# Side-chain swaps in a minibinder against a bacterial protein tyrosine phosphatase

The starting design is a 71-residue minibinder that rests its second and third helices against a bacterial protein tyrosine phosphatase.

Target: MPTKLLFVCSRNRKRSLTAEHVFAHEPHYAVRSAGTEAGARTKLTPGLLGWADVVFVMEIKHRDWIQRRYSDLVANKPLVNLLVADNYACMDEELVDILISRVTTYLSEP

Starting design: MSVAEIVRRIREELKAVKNPYIRRFALKILEKVEEEGFGNLTPESLERLRQLYRILPHLAEPWREAARAAQ

This is the structural model for those sequences.
Amino acid sequence: MPTKLLFVCSRNRKRSLTAEHVFAHEPHYAVRSAGTEAGARTKLTPGLLGWADVVFVMEIKHRDWIQRRYSDLVANKPLVNLLVADNYACMDEELVDILISRVTTYLSEP
Amino acid sequence: MSVAEIVRRIREELKAVKNPYIRRFALKILEKVEEEGFGNLTPESLERLRQLYRILPHLAEPWREAARAAQ
């Protein structure tokens, strides 16, 4: 069974969508993305949080947003802040490299 | 074994990596290792190579050789 990764930013149009696209090429992962804002491309739902084995957020405000609303759904799973600022276009090469570096560093740690 | 030999072996193995984003990322790391070291791996370069091993465990032999060379 693949490990289920959920990537979350504000609007799900740049950072989290880039992460989904990059990691969807890996056969060992099932990958989805969402946004916290009402107008997001895919709005974050309790169903997505329940589905995920690991939740990656781009900023502390996204982690806080999830914890305020859905603390029970994330209490027993990693909720990881990647510290990726809203400075990049979707699929920007530097963004891709930052995401690969930080996600794989987390996933390779014991 | 030399850093150049280690990098050459890793570069050859990267040809089998299907994810183009991972492959490009790995090649950039190897370029930085080549720029930084000609005799011994730096702690920074070794950490970069360790990161590749975690992503690409089928490349374990070259990474293990690099780690041993740094010890």
């Amino acid at each position: 069974m693949p490990t289920k990764l959920l990537f979350v930013c504000s609007r799900n149009r740049k950072r989290s969508l880039t992460a989904e696209h990059v990691f969807a090429h890996e056969p060992h992962y099932a990958v989805r993305s969402a946004g916290t804002e009402a107008g997001a491309r895919t709005k974050l739902t309790p169903g997505l949080l329940g589905w995920a084995d690991v939740v990656f957020v781009m900023e502390i405000k996204h982690r806080d947003w999830i914890q305020r609303r859905y603390s029970d759904l994330v209490a027993n799973k990693p909720l990881v802040n990647l510290l990726v600022a809203d400075n990049y276009a979707c699929m920007d090469e530097e963004l891709v490299d930052i995401l690969i570096s930080r996600v794989t560093t987390y996933l390779s740690e014991p | 074994m030399s850093v150049a030999e280690i990098v050459r072996r890793i570069r050859e193995e990267l040809k089998a990596v299907k994810n183009p984003y991972i492959r490009r990322f790995a090649l950039k790391i190897l370029e930085k290792v080549e720029e930084e070291g000609f005799g011994n791996l730096t702690p920074e370069s070794l950490e970069r190579l360790r990161q590749l091993y975690r992503i690409l465990p089928h490349l374990a032999e070259p990474w293990r050789e690099a780690a041993r060379a740094a010890q």

On helix 2, Tyr21 and Phe25 cover a patch including target Val22, Met91, Val96 and Ile100, while Arg24 and Lys28 form salt bridges with target Glu93 and Asp97. Asn19, in the preceding loop, hydrogen-bonds to the target. On helix 3, Gln51, Arg54 and Ile55 follow the target helix from Ser101 to Ser108.

All structures and binding outcomes here are predictions, with no measurements behind them. Residues belong to the binder unless marked as the target's.

1. Phenylalanine in place of Arg24 gives a better predicted binder, which becomes the running best. The ring gives up both salt bridges but still lies against target Glu93. The binder shifts: Arg54 leaves target Ser108, and His58 reaches target Tyr29, Leu107 and Ser108. The gain may come from this new seating.

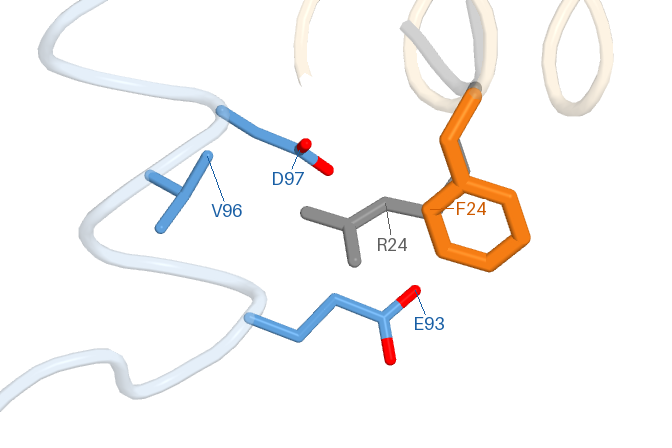
Phenylalanine (orange) in place of Arg24 (gray), with target Glu93, Val96 and Asp97 in blue. The close-ups each come from a single predicted structure, whose polar contacts are dashed; the text follows the consensus of the predictions, so the two can differ.

2. With aspartate in place of Ile22 and isoleucine in place of Lys28, computed binding goes down sharply, and no reliable complex emerges. Ile22 normally touches target Ile100, and Lys28 pairs with target Glu93 and Asp97. Either a charge beside a hydrophobic residue or the missing salt bridges could be responsible.

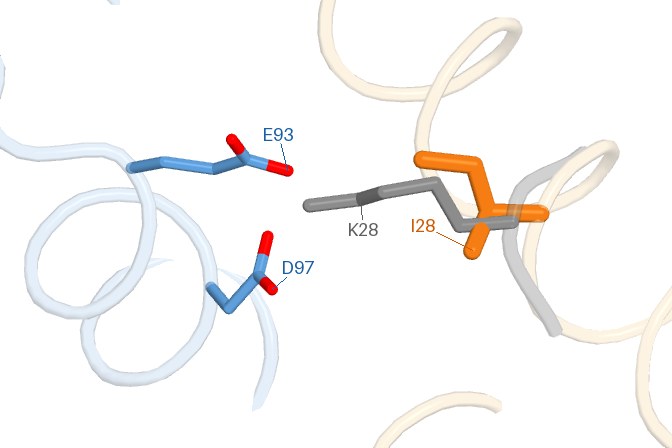
Isoleucine in place of Lys28, overlaid on the earlier pose near target Glu93 and Asp97.

3. Phenylalanine in place of Lys28 makes a far poorer predicted binder, with no dependable placement. Although a ring suits position 24, here it removes the remaining salt-bridge partner of target Glu93 and Asp97.

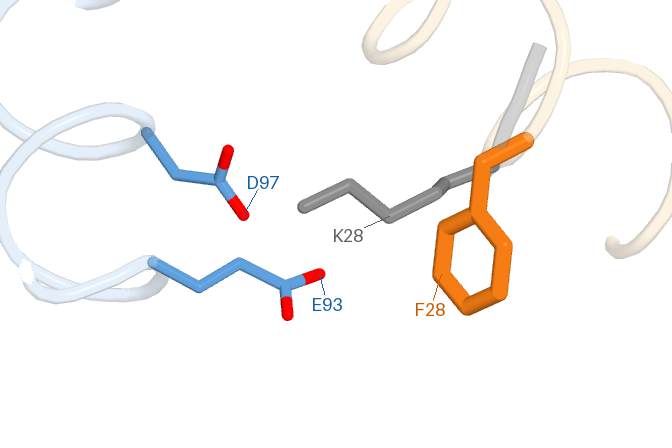
Phenylalanine in place of Lys28, overlaid near target Glu93 and Asp97.

4. This candidate has glutamine in place of Lys28 and lysine in place of Arg48, and computed binding falls steeply. Its position is uncertain. Glutamine can hydrogen-bond but offers the target's acidic pair no charge. Arg48 only grazes target Asp97, though its swap may also contribute.

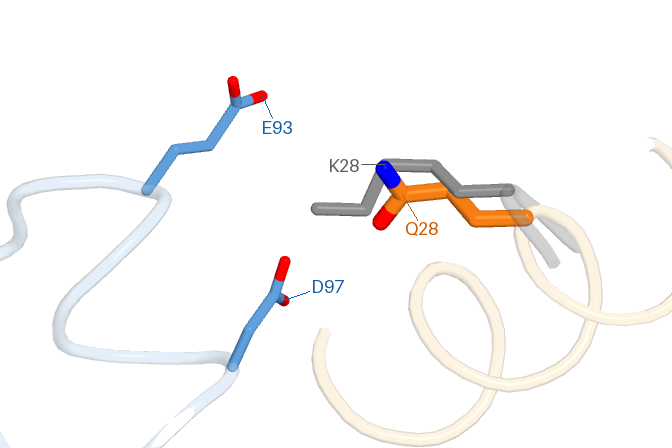
Glutamine in place of Lys28, with target Glu93 and Asp97.

5. Arginine in place of Phe25 and tyrosine in place of Ile55 yield a much poorer predicted binder that finds no clear seat. Phe25 ordinarily covers target Asp97, Ile100 and Ser101, and Ile55 meets target Thr104. Charge at the first site or bulk at the second may disrupt that packing.

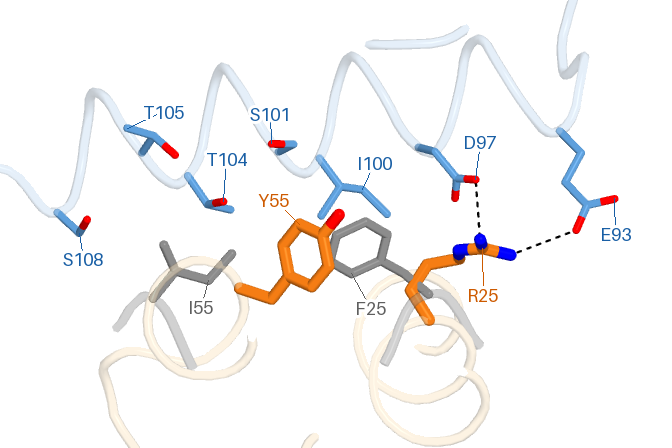
Arginine in place of Phe25 and tyrosine in place of Ile55, with target Asp97, Ile100 and Thr104.

6. With lysine in place of Asn19 and valine in place of His58, computed binding drops heavily, leaving the arrangement unresolved. In the running best, Asn19 hydrogen-bonds to target Glu26 and the backbone of target Val22, and His58 to target Tyr29. Lysine probably cannot match asparagine's geometry, and valine's side chain cannot hydrogen-bond.

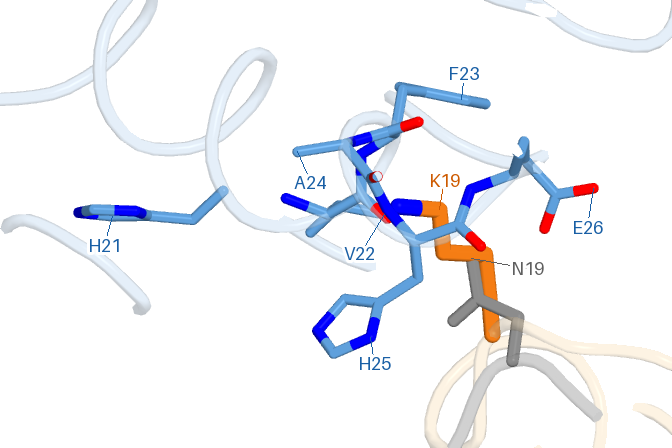
Lysine in place of Asn19, overlaid near target Val22, His25 and Glu26.

7. Valine in place of Lys28 sends computed binding far down, without a trustworthy pose. Small and large hydrophobic residues both fail as single swaps, which points to the lost salt bridges more than to size.

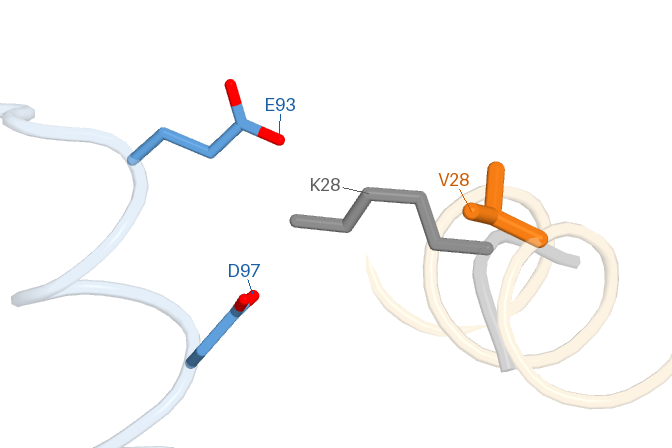
Valine in place of Lys28, overlaid near target Glu93 and Asp97.

8. The candidate with tryptophan in place of Tyr21 and serine in place of Glu65 is a far poorer predicted binder. The larger ring keeps target Val22 and Met91 but loses target His25 and Val96, suggesting a worse fit. Serine drops Glu65's hydrogen bond to target His28. Elsewhere, Lys28 loses its bridge to target Asp97, and His58 leaves target Tyr29 and Leu107.

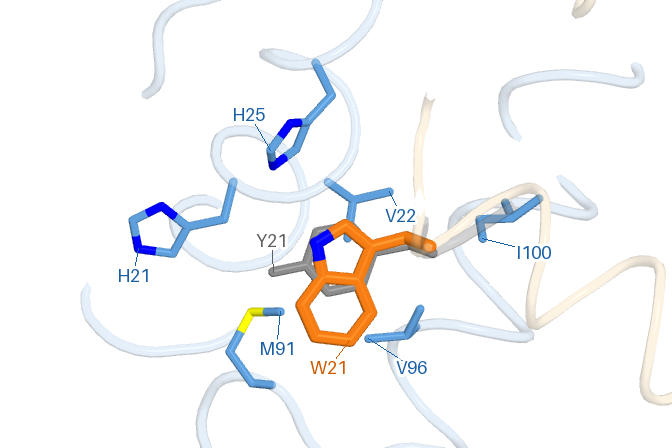
Tryptophan in place of Tyr21, with target Val22, His25, Met91 and Val96.

9. Arginine in place of Lys28, together with valine in place of Arg48, lowers computed binding greatly. No convincing complex forms, although position 28 stays positive. Arginine's shape may suit the target's acidic pair less well, or losing Arg48 near target Asp97 may be enough.

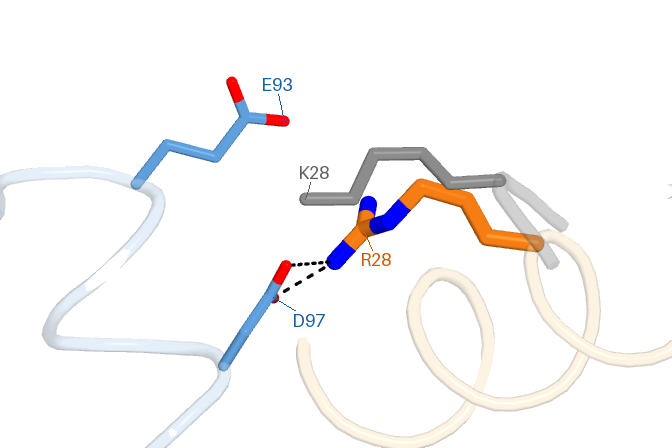
Arginine in place of Lys28, with target Glu93 and Asp97.

10. With tyrosine in place of Phe25 and methionine in place of His58, computed binding goes up, and both swaps carry forward. Tyrosine keeps the ring's contacts with target Asp97, Ile100 and Ser101. Methionine loses the hydrogen bond to target Tyr29 but stays against target Leu107 and Ser108, where a flexible nonpolar chain may suit the leucine. Ile22 also gains target Glu26, and Arg54 and Ile55 reach target Ser108. Neither swap can be credited alone.

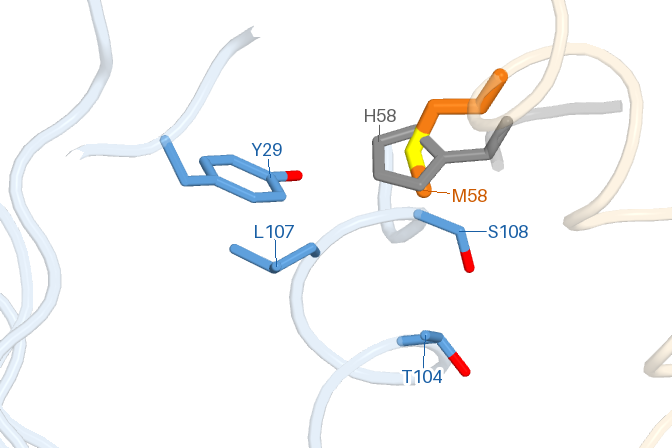
Methionine in place of His58, with target Tyr29, Leu107 and Ser108.

11. Lysine in place of Leu59 produces a much poorer predicted binder. Leucine rests on target Thr104, whereas lysine finds no lasting partner, and Ile55 slips off target Ser108. Nonpolar packing seems to matter here.

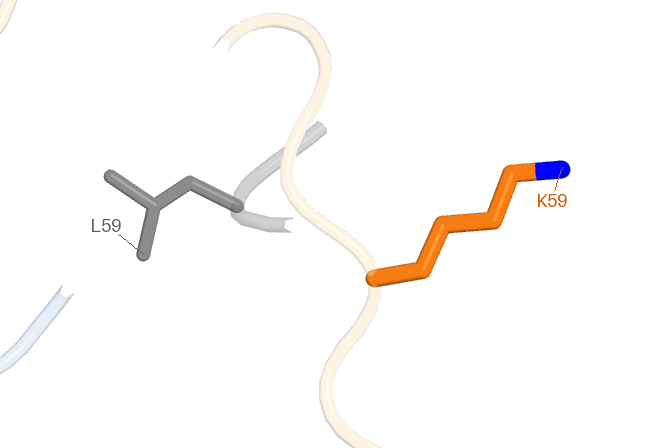
Lysine in place of Leu59, with the earlier binder overlaid on the new pose.

12. Glutamine in place of Pro62 and threonine in place of Trp63 raise computed binding, giving a new running best. Proline touches target Pro27 and His28; glutamine lies against target His28 and Tyr29, hydrogen-bonding to the latter. Threonine trades tryptophan's packing on target His25 and Pro27 for a light brush with that loop, while Ala66 reaches target Pro27. The new contacts may outweigh the losses, which include hydrogen bonds from Arg54 and Glu65.

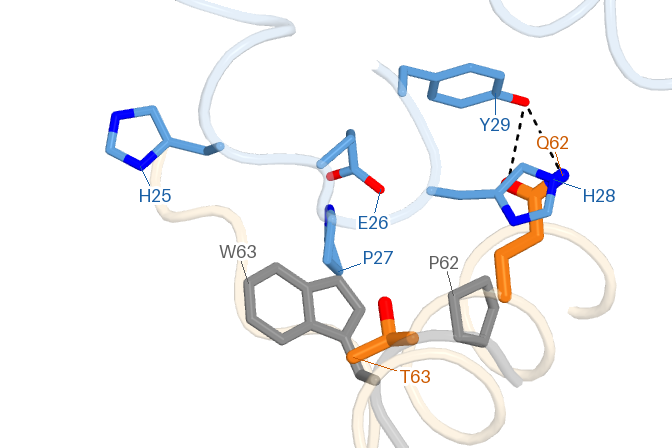
Glutamine in place of Pro62 and threonine in place of Trp63, with target His25 through Tyr29.

13. Arginine in place of Glu61 and tryptophan in place of Thr63 make a better predicted binder, and both are kept. The restored tryptophan covers target Glu26 and Pro27 and hydrogen-bonds to the glutamate. Position 61 has no steady contact before or after, so tryptophan offers the visible explanation, though the charge reversal could also help near an acidic surface.

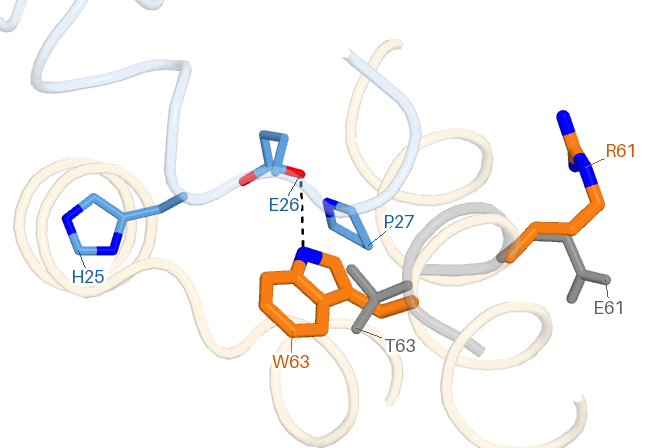
Tryptophan in place of Thr63 and arginine in place of Glu61, with target His25, Glu26 and Pro27.

14. With aspartate in place of Tyr25 and tyrosine in place of Leu59, computed binding plunges, and the binder cannot be placed reliably. Aspartate removes the ring from target Ile100 and may repel target Asp97. Leu59 only skims target Glu26 and Thr104, but tyrosine could crowd them.

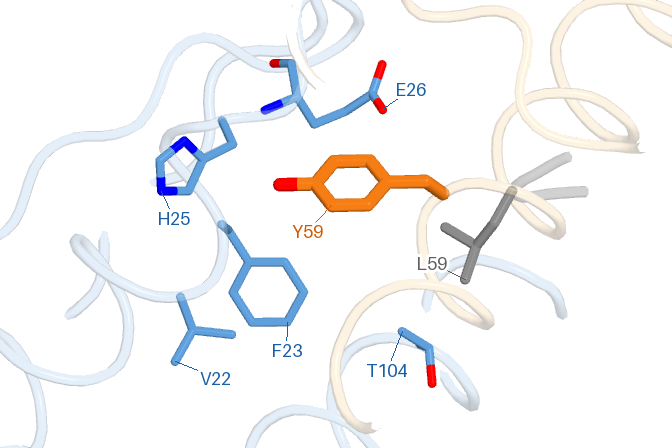
Tyrosine in place of Leu59, with target Val22, Glu26 and Thr104.

15. Valine in place of Ile55 and leucine in place of Trp63 leave a far poorer predicted binder. Valine still meets target Thr104, but leucine loses tryptophan's hold on target Glu26 and Pro27, making it the likelier cause. Gln51 also loses its hydrogen bond to the backbone of target Ser101, and Gln62 its packing against target Tyr29.

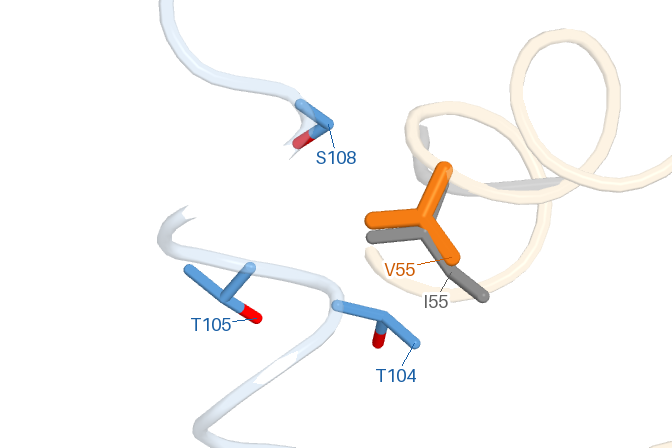
Valine in place of Ile55, with target Thr104, Thr105 and Ser108.

16. This candidate carries glutamine in place of Asn19 and leucine in place of Gln62; computed binding goes down steeply. No pose is dependable. The longer amide may misalign the hydrogen bonds to target Val22 and Glu26, and leucine cannot supply the one to target Tyr29.

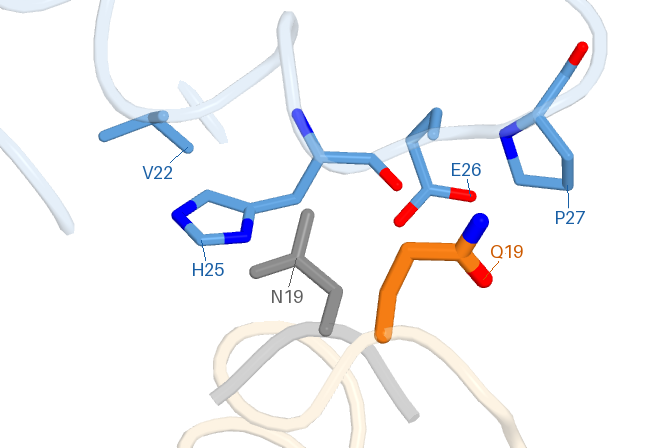
Glutamine in place of Asn19, overlaid near target Val22, His25 and Glu26.

17. Threonine in place of Ile55 and glutamine in place of Met58 give a much poorer predicted binder. Threonine keeps target Thr104 and adds target Ser108, but glutamine loses target Leu107. Gln51's backbone bond and Gln62's packing on target Tyr29 also go. This face of helix 3 may need its nonpolar character.

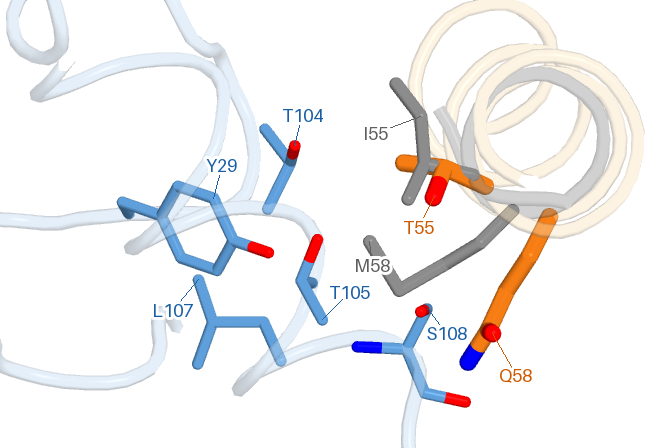
Threonine in place of Ile55 and glutamine in place of Met58, with target Thr104, Leu107 and Ser108.

18. With proline in place of Gln51 and lysine in place of Leu59, computed binding falls a long way. Neither new residue holds the target, so Gln51's hydrogen bonds to target Ser101 and Thr105 vanish, and packing against target Glu93 and Leu107 is lost too. Proline may distort the helix, but the lysine swap is already harmful alone in candidate 11.

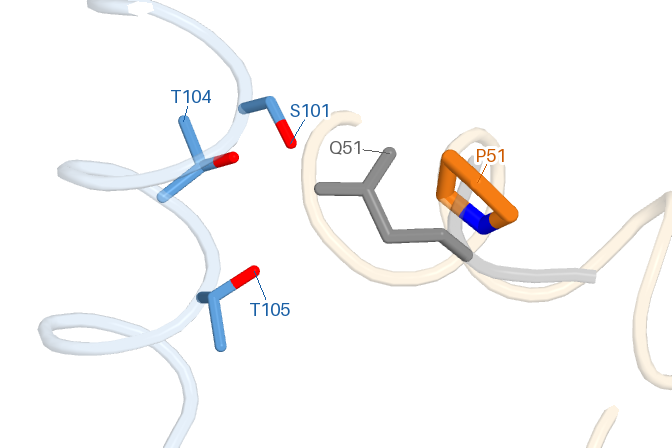
Proline in place of Gln51, with target Ser101, Thr104 and Thr105.

19. Valine in place of Arg48 takes computed binding down sharply. Arginine's faint contact with target Asp97 disappears, which hardly explains so large a drop. Gln51 also loses its hydrogen bonds to target Ser101, and Gln62 its packing on target Tyr29, so the effect may be indirect, through lost charge or valine's weak preference for helices.

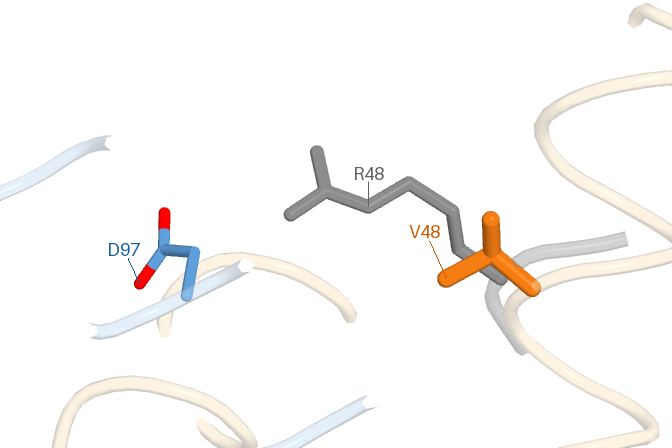
Valine in place of Arg48, with target Asp97.

The overall best is candidate 13, a far better predicted binder than the start, with a confidently modelled interface. It differs from the start by Phe24, Tyr25, Met58, Arg61 and Gln62.

Final design: MSVAEIVRRIREELKAVKNPYIRFYALKILEKVEEEGFGNLTPESLERLRQLYRILPMLARQWREAARAAQ

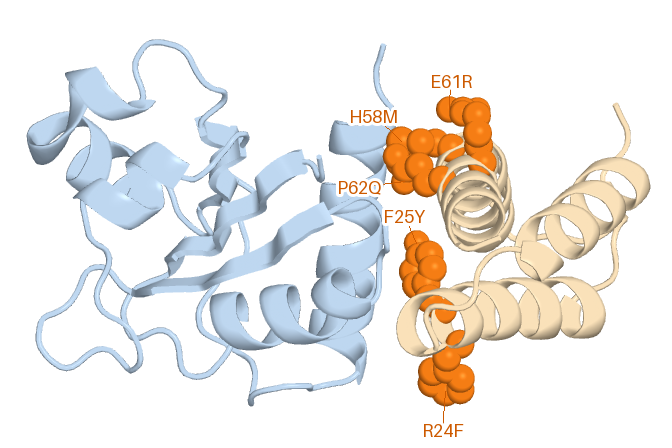
The final complex, with the target pale blue, the binder pale orange and side chains that differ from the start as orange spheres.

Around helix 2, the predictions favor lysine at 28 facing target Glu93 and Asp97, phenylalanine at 24, and tyrosine-sized rings at 21 and 25 over the hydrophobic patch. Asparagine at 19 supplies hydrogen bonds. Along helix 3, they favor arginine at 48, hydrogen-bonding glutamines at 51 and 62, nonpolar side chains at 55, 58 and 59 near target Thr104 and Leu107, and tryptophan at 63 against target Glu26 and Pro27.

The clearest things to avoid, each shown by single swaps, are hydrophobic residues at 28, lysine at 59 and valine at 48. Paired swaps also argue, less firmly, against charge at 22 or 25, longer side chains at 19, tryptophan at 21 and making both 55 and 58 polar.